# Mutations in a nanobody against flagellar protein FliT

Target, FliT from Paenibacillus: MDNVIDQLEEITQSIMVSLSHSSFEDLENFVEERQRIIDHINHLKLEKPITSEQFIRLQEILKCDPLILDKMLELKNEASNWLQQRGQAKVRSHAYEMVYTPDSILMDKKN

Starting nanobody, numbered sequentially: QVQLQESGGGLVQAGGSLRLSCAASGNTSRNKAMGWYRQAPGKEREFVAAILWRNRLNYADSVKGRFTISRDNAKNTVYLQMNSLKPEDTAVYYCASGLLRYWGQGTQVTVSS

Predicted starting complex, target first:
Amino acid sequence: MDNVIDQLEEITQSIMVSLSHSSFEDLENFVEERQRIIDHINHLKLEKPITSEQFIRLQEILKCDPLILDKMLELKNEASNWLQQRGQAKVRSHAYEMVYTPDSILMDKKN
Amino acid sequence: QVQLQESGGGLVQAGGSLRLSCAASGNTSRNKAMGWYRQAPGKEREFVAAILWRNRLNYADSVKGRFTISRDNAKNTVYLQMNSLKPEDTAVYYCASGLLRYWGQGTQVTVSS
Repeated sequence: MDNVIDQLEEITQSIMVSLSHSSFEDLENFVEERQRIIDHINHLKLEKPITSEQFIRLQEILKCDPLILDKMLELKNEASNWLQQRGQAKVRSHAYEMVYTPDSILMDKKN
Repeated sequence: QVQLQESGGGLVQAGGSLRLSCAASGNTSRNKAMGWYRQAPGKEREFVAAILWRNRLNYADSVKGRFTISRDNAKNTVYLQMNSLKPEDTAVYYCASGLLRYWGQGTQVTVSS
């Protein structure tokens, strides 16, 4: 469990430290990697409960999600406006399919 | 917990150079992404440069080509080499890590015209 939380912390630190200068591709890659790691954490939770220390770590990491989501929305809107100004079709938004689940890990701790 | 200590600030003439250091101590093994921010009087703190995992580098447009971030993992130290300094670079420079939770105390950089 601690190794998987370390992976989540590493990718979240990297995106947060330079969020204002991240490309949409950087954010897409983060979302995909984040989802794989969250799925792994949820799988490990089925076998044994997370500790209070692990819960606090996850809570602190996942507090970054709204800021990251806001940046993704900002860049998506900028891309859409830019393409409309050039007479292009609307922006393809495949990468925004991320399911925002910051509380799914935390809510299961009560059980 | 991580403690960050900046050094290397000072007074320099326009066109000059300075090298800032950020020494990290404490539980540094999990805090691999490091960044530099700066704040001029009456302005919001702004991003300057970052060194990420796998040594990816990001720079603010205003410093690209003039500033270089680097890291010495053996010393747990991140550097900001600042060349071709301008009066608008005058600010307190902060290093940050740990989801931007850990910050140094700042080091003053003053660039005279």

All structures and effects reported here are unverified predictions from a structural model, not measurements.

## Trial 1: arginine in place of Gly98, valine in place of Leu100

Predicted affinity for the Arg98/Val100 variant fell sharply, and no reliable pose emerged. In CDR3 of the starting design, the first template, Gly98 lay near target Gln13 and Leu100 packed against target Val17. Arginine may have needed room that glycine did not, although valine could also have contributed.

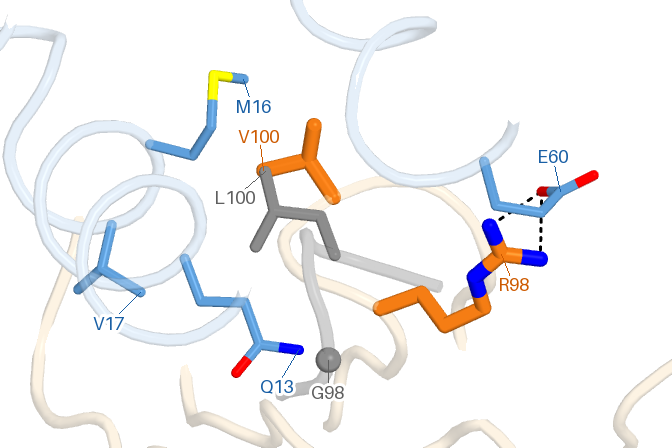
Arg98 and Val100 with target Gln13, Met16 and Val17, with old side chains gray, new ones orange and target residues blue. These views use one predicted model apiece and draw its polar contacts as dashes; some don't hold up in repeat predictions, and the text doesn't count them.

## Trial 2: isoleucine in place of Leu99

In silico, the Ile99 variant's affinity declined relative to the template. Leu99 had packed against target Thr12, Gln13, Ile61 and Cys64. Isoleucine, which branches closer to the backbone, gained Met16 but lost Thr12 and Ile61, suggesting a poorer fit here. Binder Asn58 also lost its hydrogen bond to target Ser18.

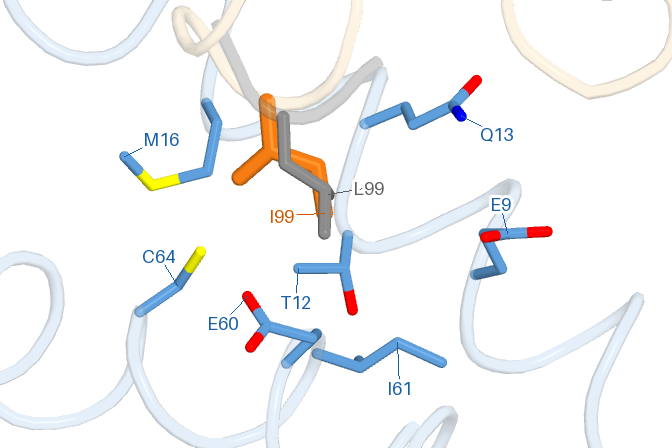
Ile99 with target Thr12, Gln13, Met16, Ile61 and Cys64.

## Trial 3: tyrosine in place of Gly35

Computationally, the binder carrying Tyr35 bound very unfavorably compared with the template. Gly35 in CDR1 had grazed target Val17, and the variant could not be placed reliably. There was probably no room for an aromatic ring.

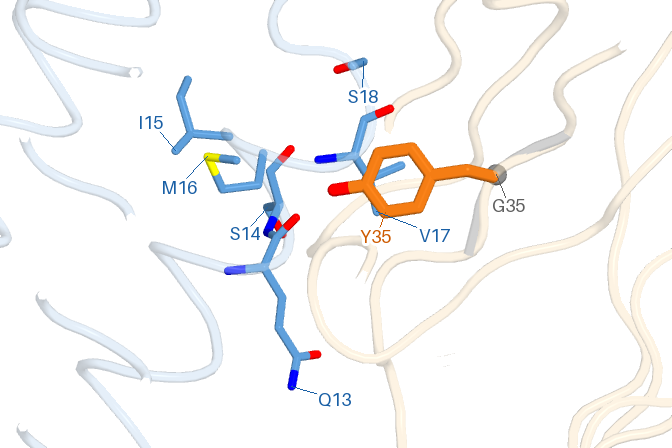
Tyr35, overlaid on the template's pose, with target Met16, Val17 and Ser18.

## Trial 4: leucine in place of Ala50, methionine in place of Leu99

Predicted affinity for the Leu50/Met99 variant dropped steeply, leaving no dependable pose. Ala50 in CDR2 had sat just beside target Val17 and Ser18. Leucine may have crowded them, or flexible methionine may have packed less well than Leu99.

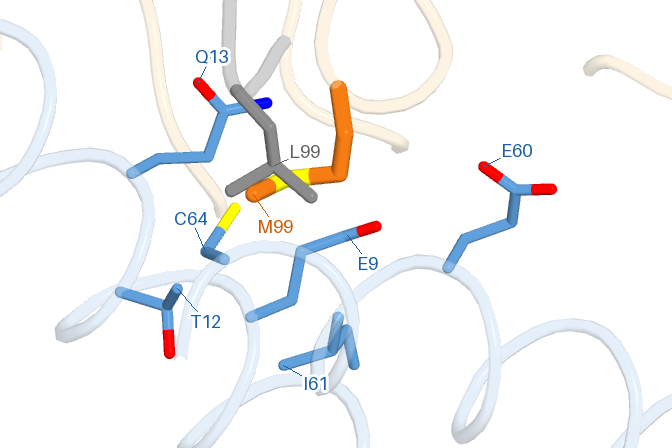
Met99 with target Thr12, Gln13, Ile61 and Cys64.

## Trial 5: histidine in place of Leu52, tyrosine in place of Trp53

In silico, the His52/Tyr53 variant's affinity improved, and it became the template. In CDR2, Leu52 had packed against target Ser14 and Val17, while Trp53 had covered Glu10 and Ile11 and made a backbone hydrogen bond to Ser14. His52 only brushed Ser14, and Tyr53 had no consistent contact. Binder Ala50 gained packing against target Val17, but Asn58 lost its bond to target Ser18. These contacts did not explain the gain.

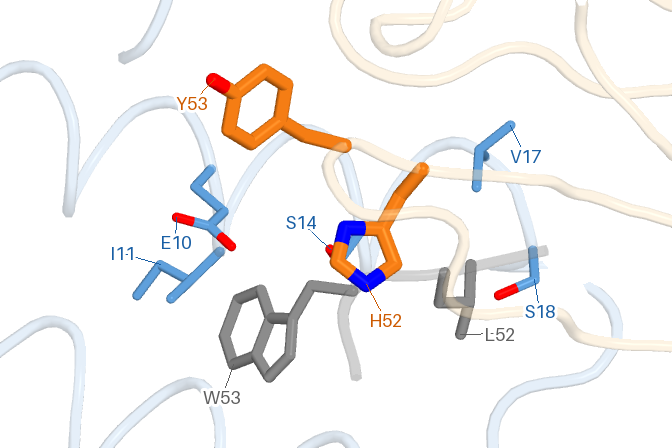
His52 and Tyr53 with target Glu10, Ile11, Ser14 and Val17.

## Trial 6: serine in place of Ala33, threonine in place of Met34

Computationally, the binder carrying Ser33 and Thr34 bound more favorably than the template and replaced it. In CDR1, serine kept alanine's packing against target Gln13 and Val17, and threonine, like methionine, only skimmed Val17. Binder Ala50 lost its packing there. The contacts offered no clear reason for the improvement.

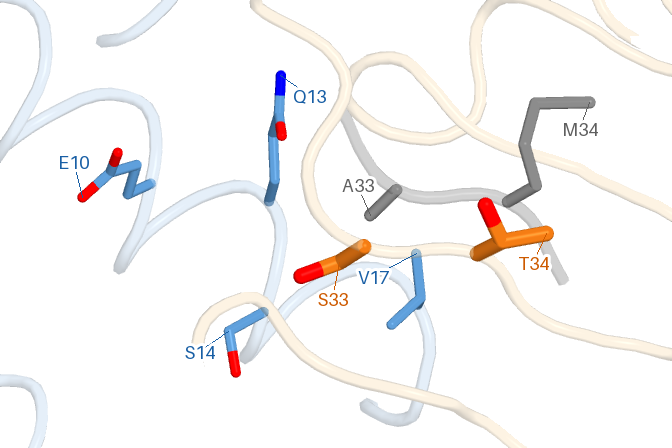
Ser33 and Thr34 with target Gln13, Ser14 and Val17.

## Trial 7: histidine in place of Asn31, isoleucine in place of Leu99

Predicted affinity for the His31/Ile99 variant went down sharply. Position 31 in CDR1 stayed marginal to target Gln13. Ile99 kept target Thr12 and Cys64 and gained Met16, but lost Gln13 and, again, Ile61. Binder Lys32 lost its salt bridge to target Glu10, and binder His52 and Arg56 lost hydrogen bonds to target Ser14, suggesting a disturbance across the loops.

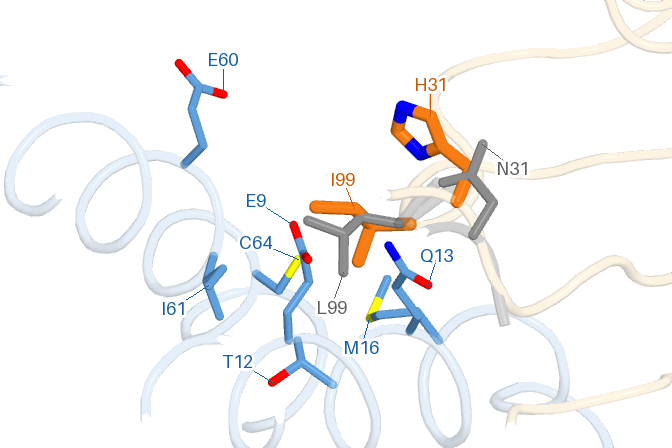
His31 and Ile99 with target Thr12, Gln13, Met16, Ile61 and Cys64.

## Trial 8: histidine in place of Asn31, glutamine in place of Ala96, isoleucine in place of Leu99, proline in place of Leu100

In silico, this variant's affinity improved over the template, and all four mutations were carried forward. His31 and Gln96 made only glancing contacts, and Pro100 gave up leucine's packing against target Met16 and Val17. Ile99, however, kept all of leucine's partners, including target Ile61, and added Glu9. Binder Ser33 gained a backbone hydrogen bond to target Gln13, while His52 lost its bond to the target Ser14 backbone and Arg101 its salt bridge to target Glu60.

Only Gln96 and Pro100 distinguished this variant from the previous one, so one or both may have reshaped CDR3 to accommodate isoleucine.

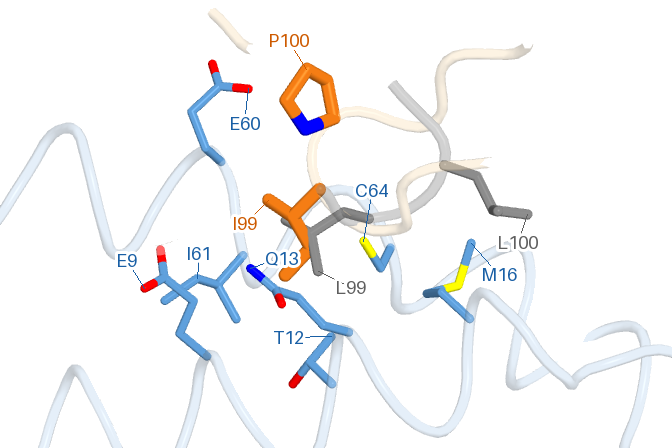
Ile99 and Pro100 with target Glu9, Thr12, Gln13, Ile61 and Cys64.

## Trial 9: arginine in place of Ser33

Computationally, the binder carrying Arg33 bound far less favorably than the template and had no reliable pose. Ser33 had rested against target Gln13 and Val17, with its backbone bonded to Gln13. A site that accepted alanine and serine was probably too tight for arginine.

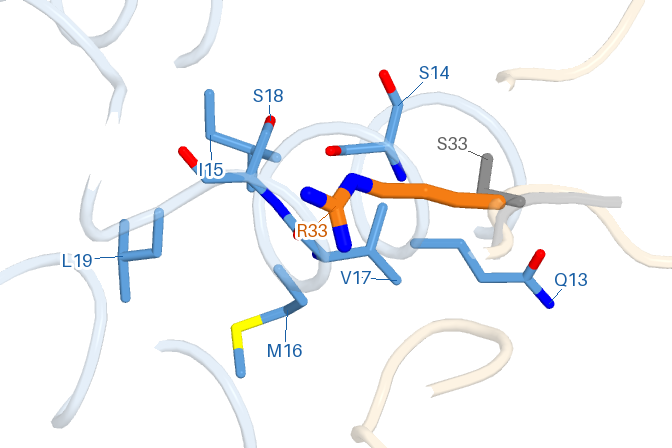
Arg33, overlaid on the template's pose, with target Gln13, Ser14 and Val17.

## Trial 10: isoleucine in place of Arg30, tyrosine in place of Ser33

Predicted affinity for the Ile30/Tyr33 variant fell steeply, and its placement was uncertain. Arg30 in CDR1 had packed against target Glu9 and Arg57, despite the latter's like charge, and made a backbone hydrogen bond to Gln13. Losing its long, charged side chain may have mattered, but bulk at position 33 was also a plausible cause.

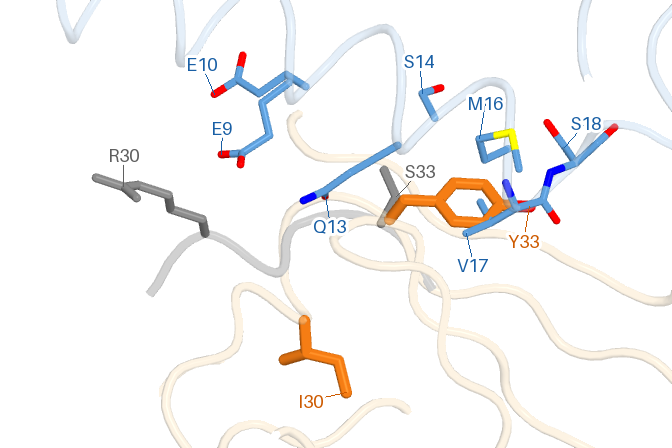
Ile30 and Tyr33, overlaid on the template's pose, with target Glu9, Gln13 and Val17.

## Trial 11: glutamate in place of Gln96

In silico, the Glu96 variant's affinity was on par with the template, which was retained. Both side chains only grazed target Met16 and Val17, so the added charge probably stayed peripheral. Binder His52 regained its hydrogen bond to the target Ser14 backbone without evident benefit.

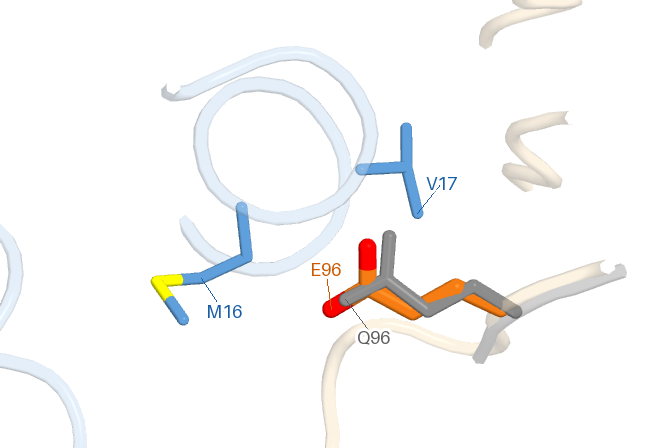
Glu96 with target Met16 and Val17.

## Trial 12: arginine in place of His31, threonine in place of Tyr53

Computationally, the binder carrying Arg31 and Thr53 bound unfavorably compared with the template. Position 31 still only brushed target Gln13. Tyr53 by now packed against target Glu10, Ile11 and Ser14, whereas threonine reached only Glu10, hydrogen-bonding to it. Binder Lys32 lost its salt bridge to that glutamate. The new bond apparently did not offset these losses.

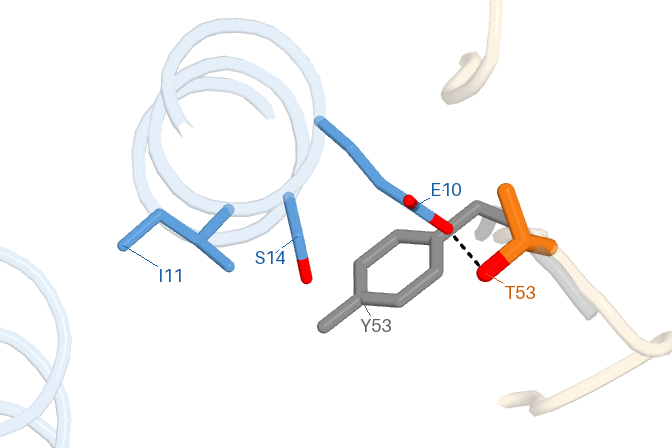
Thr53 with target Glu10, Ile11 and Ser14.

## Trial 13: lysine in place of Gly98, tyrosine in place of Arg101

Predicted affinity for the Lys98/Tyr101 variant dropped sharply, with no credible pose. Gly98 had lain close to target Gln13, Met16, Val17 and Cys64, and Arg101 had packed against Met16. As in trial 1, a long side chain at position 98 may not have fitted, though the second mutation prevented a firm attribution.

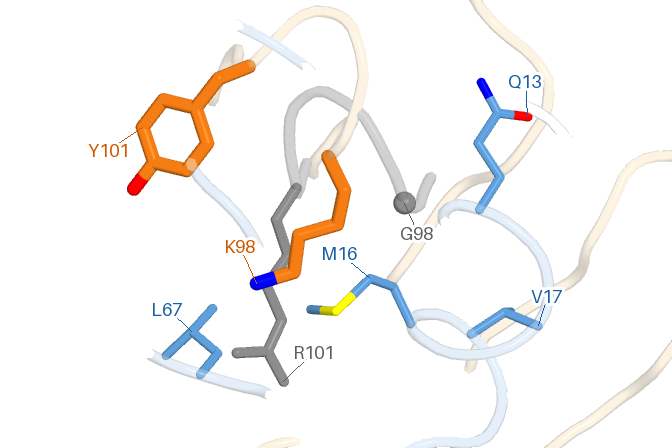
Lys98 and Tyr101 with target Gln13, Met16, Val17 and Leu67.

## Trial 14: proline in place of Ser97

In silico, the Pro97 variant's affinity improved, making it the new template. Serine had grazed target Val17, and proline lightly touched both Val17 and Gln13. Binder His52 exchanged packing on target Ser14 for a hydrogen bond to its backbone, Asn58 gained packing against target His21, and Ile99 lost target Glu9. With so little direct contact, proline may have helped by stiffening CDR3.

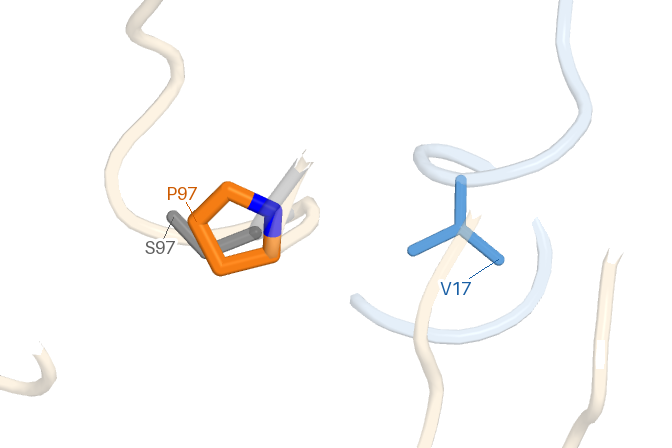
Pro97 with target Val17.

## Trial 15: glutamine in place of His31, leucine in place of Tyr59

Computationally, the binder carrying Gln31 and Leu59 bound comparably to the template, and neither mutation was kept. Position 31 remained marginal to target Gln13. Leu59 in CDR2 lost tyrosine's backbone hydrogen bond to target His21, while binder Ser33 and His52 gained packing against target Ser14. These changes may have balanced out.

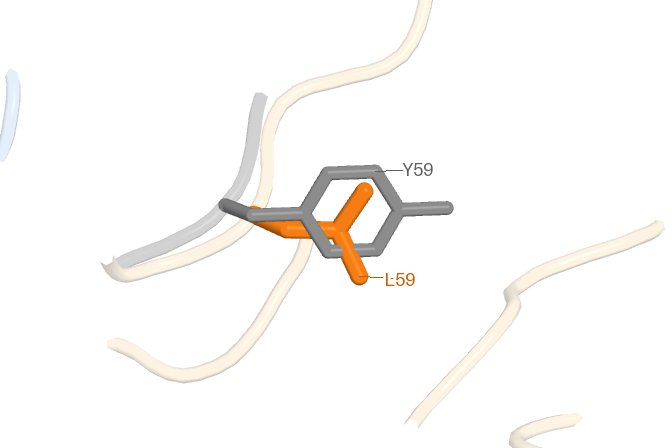
Leu59, with no target residue near enough to be drawn.

## Trial 16: tyrosine in place of His52, phenylalanine in place of Tyr53

Predicted affinity for the Tyr52/Phe53 variant went down. His52 had hydrogen-bonded to both the side chain and backbone of target Ser14. Tyrosine instead packed against Ser14, Val17 and Ser18 and bonded to Ser18, while Phe53 kept target Glu10 and Ser14 but lost Ile11. Binder Ser33 gained a bond to target Ser14, but Asn58 and Tyr59 lost their hold on target His21. The larger ring at position 52 may have displaced CDR2.

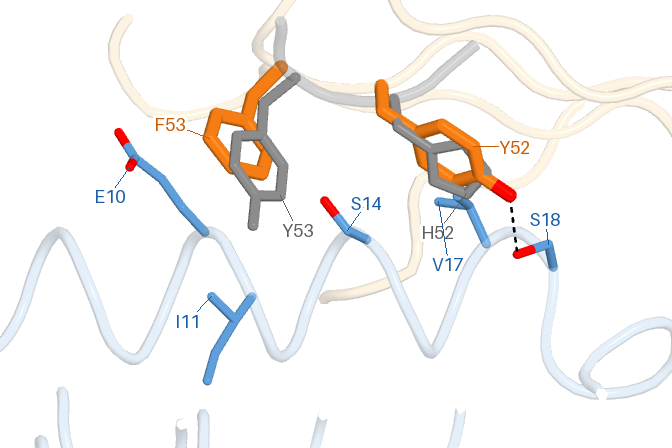
Tyr52 and Phe53 with target Glu10, Ile11, Ser14, Val17 and Ser18.

## Trial 17: threonine in place of Tyr53, alanine in place of Gln96

In silico, the Thr53/Ala96 variant's affinity declined relative to the template. Threonine again bonded to target Glu10 while losing Ile11 and Ser14, and Ala96 no longer grazed target Met16. Binder Lys32 again lost its salt bridge, His52 traded its bond to the target Ser14 backbone for packing, and Asn58 lost target His21. The resemblance to trial 12 suggested a cost from threonine, although it was never tested alone.

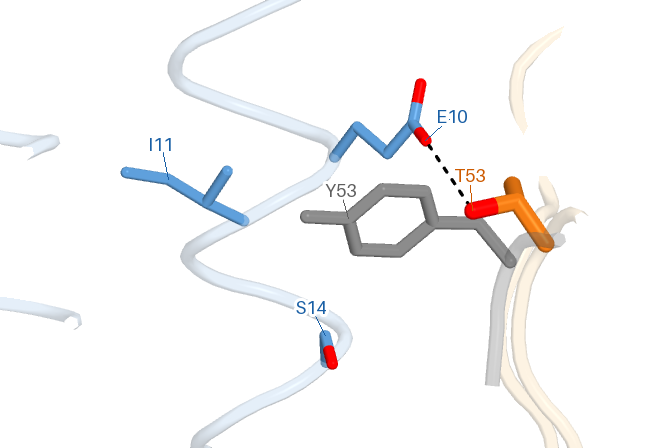
Thr53 with target Glu10, Ile11 and Ser14.

## Trial 18: glutamine in place of Ser33, tryptophan in place of Tyr53

Computationally, the binder carrying Gln33 and Trp53 bound much less favorably than the template. Glutamine kept serine's contacts and added hydrogen bonds to target Gln13, Ser14 and the Glu10 backbone. Trp53, however, packed only against Glu10, and binder Lys32 lost its packing there. The two larger side chains may have crowded this stretch of helix despite the extra bonds.

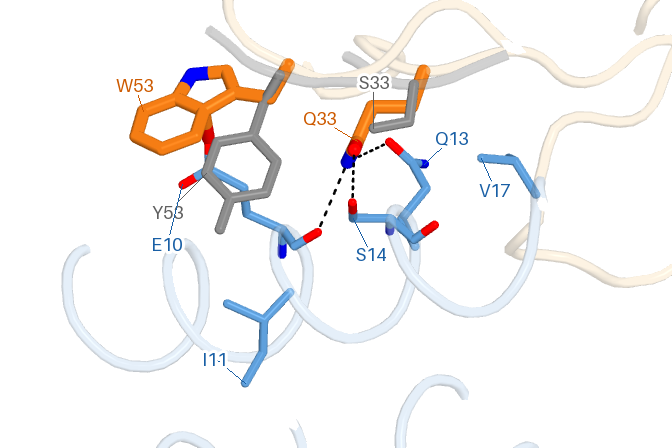
Gln33 and Trp53 with target Glu10, Ile11, Gln13, Ser14 and Val17.

## Trial 19: serine in place of Arg30, leucine in place of His52, serine in place of Tyr53, aspartate in place of Gly98

Predicted affinity for this variant fell sharply, and no trustworthy pose was found. The mutations removed the side chains behind Arg30's salt bridge to target Glu9, His52's bonds to target Ser14 and Tyr53's packing, and put a charge at closely surrounded position 98. Their effects could not be separated.

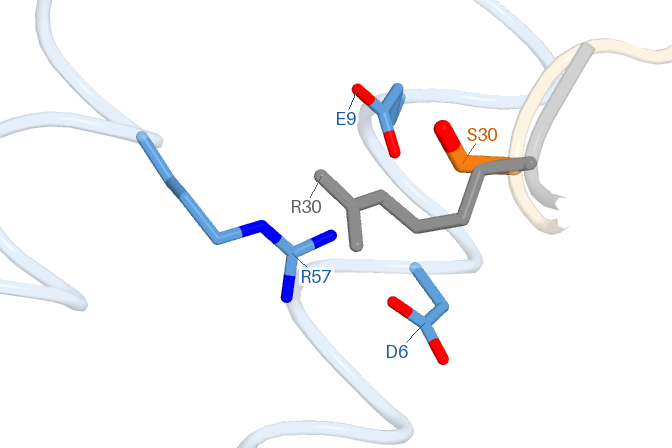
Ser30, overlaid on the template's pose, with target Asp6, Glu9 and Arg57.

## The final design

The template from trial 14 was the best overall, with a confidently modelled interface and far better predicted binding than the starting design. It carried His31, Ser33, Thr34, His52, Tyr53, Gln96, Pro97, Ile99 and Pro100.

Final sequence: QVQLQESGGGLVQAGGSLRLSCAASGNTSRHKSTGWYRQAPGKEREFVAAIHYRNRLNYADSVKGRFTISRDNAKNTVYLQMNSLKPEDTAVYYCQPGIPRYWGQGTQVTVSS

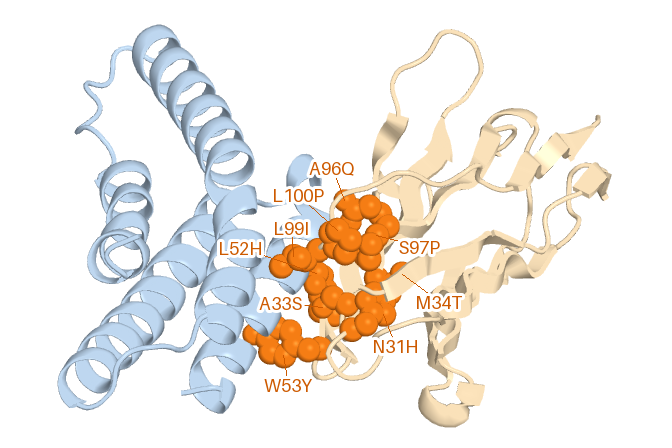
The final complex, with the target pale blue, the binder pale orange and side chains that differ from the start as orange spheres.

## What the predictions favored at this target

The modelled interface followed the target helix from Glu9 to His21 and extended to Arg57, Ile61, Cys64 and Leu67. The predictions favored basic binder residues opposite the target's acidic ones, Arg30 at Glu9 and Lys32 at Glu10, with the backbones of binder positions 30, 32 and 33 bonding to target Gln13.

In CDR2, they favored histidine at position 52, bonding to target Ser14, paired with tyrosine at 53 over target Glu10 and Ile11. Framework Tyr37 and Phe47 covered target Val17, Ser18 and His21. In CDR3, they favored a branched hydrophobic residue at 99 that reached target Ile61 and Cys64, with isoleucine succeeding only alongside Gln96 and Pro100. Proline was favored at 97, and Arg101 packed against target Met16 and Leu67.

Above all, the predictions favored keeping binder positions near target Gln13 and Val17 small: serine or alanine at 33, glycine at 35 and, on less direct evidence, alanine at 50 and glycine at 98. They argued against adding bulk there, shrinking Tyr53 or giving up the Lys32 salt bridge, even in exchange for new hydrogen bonds.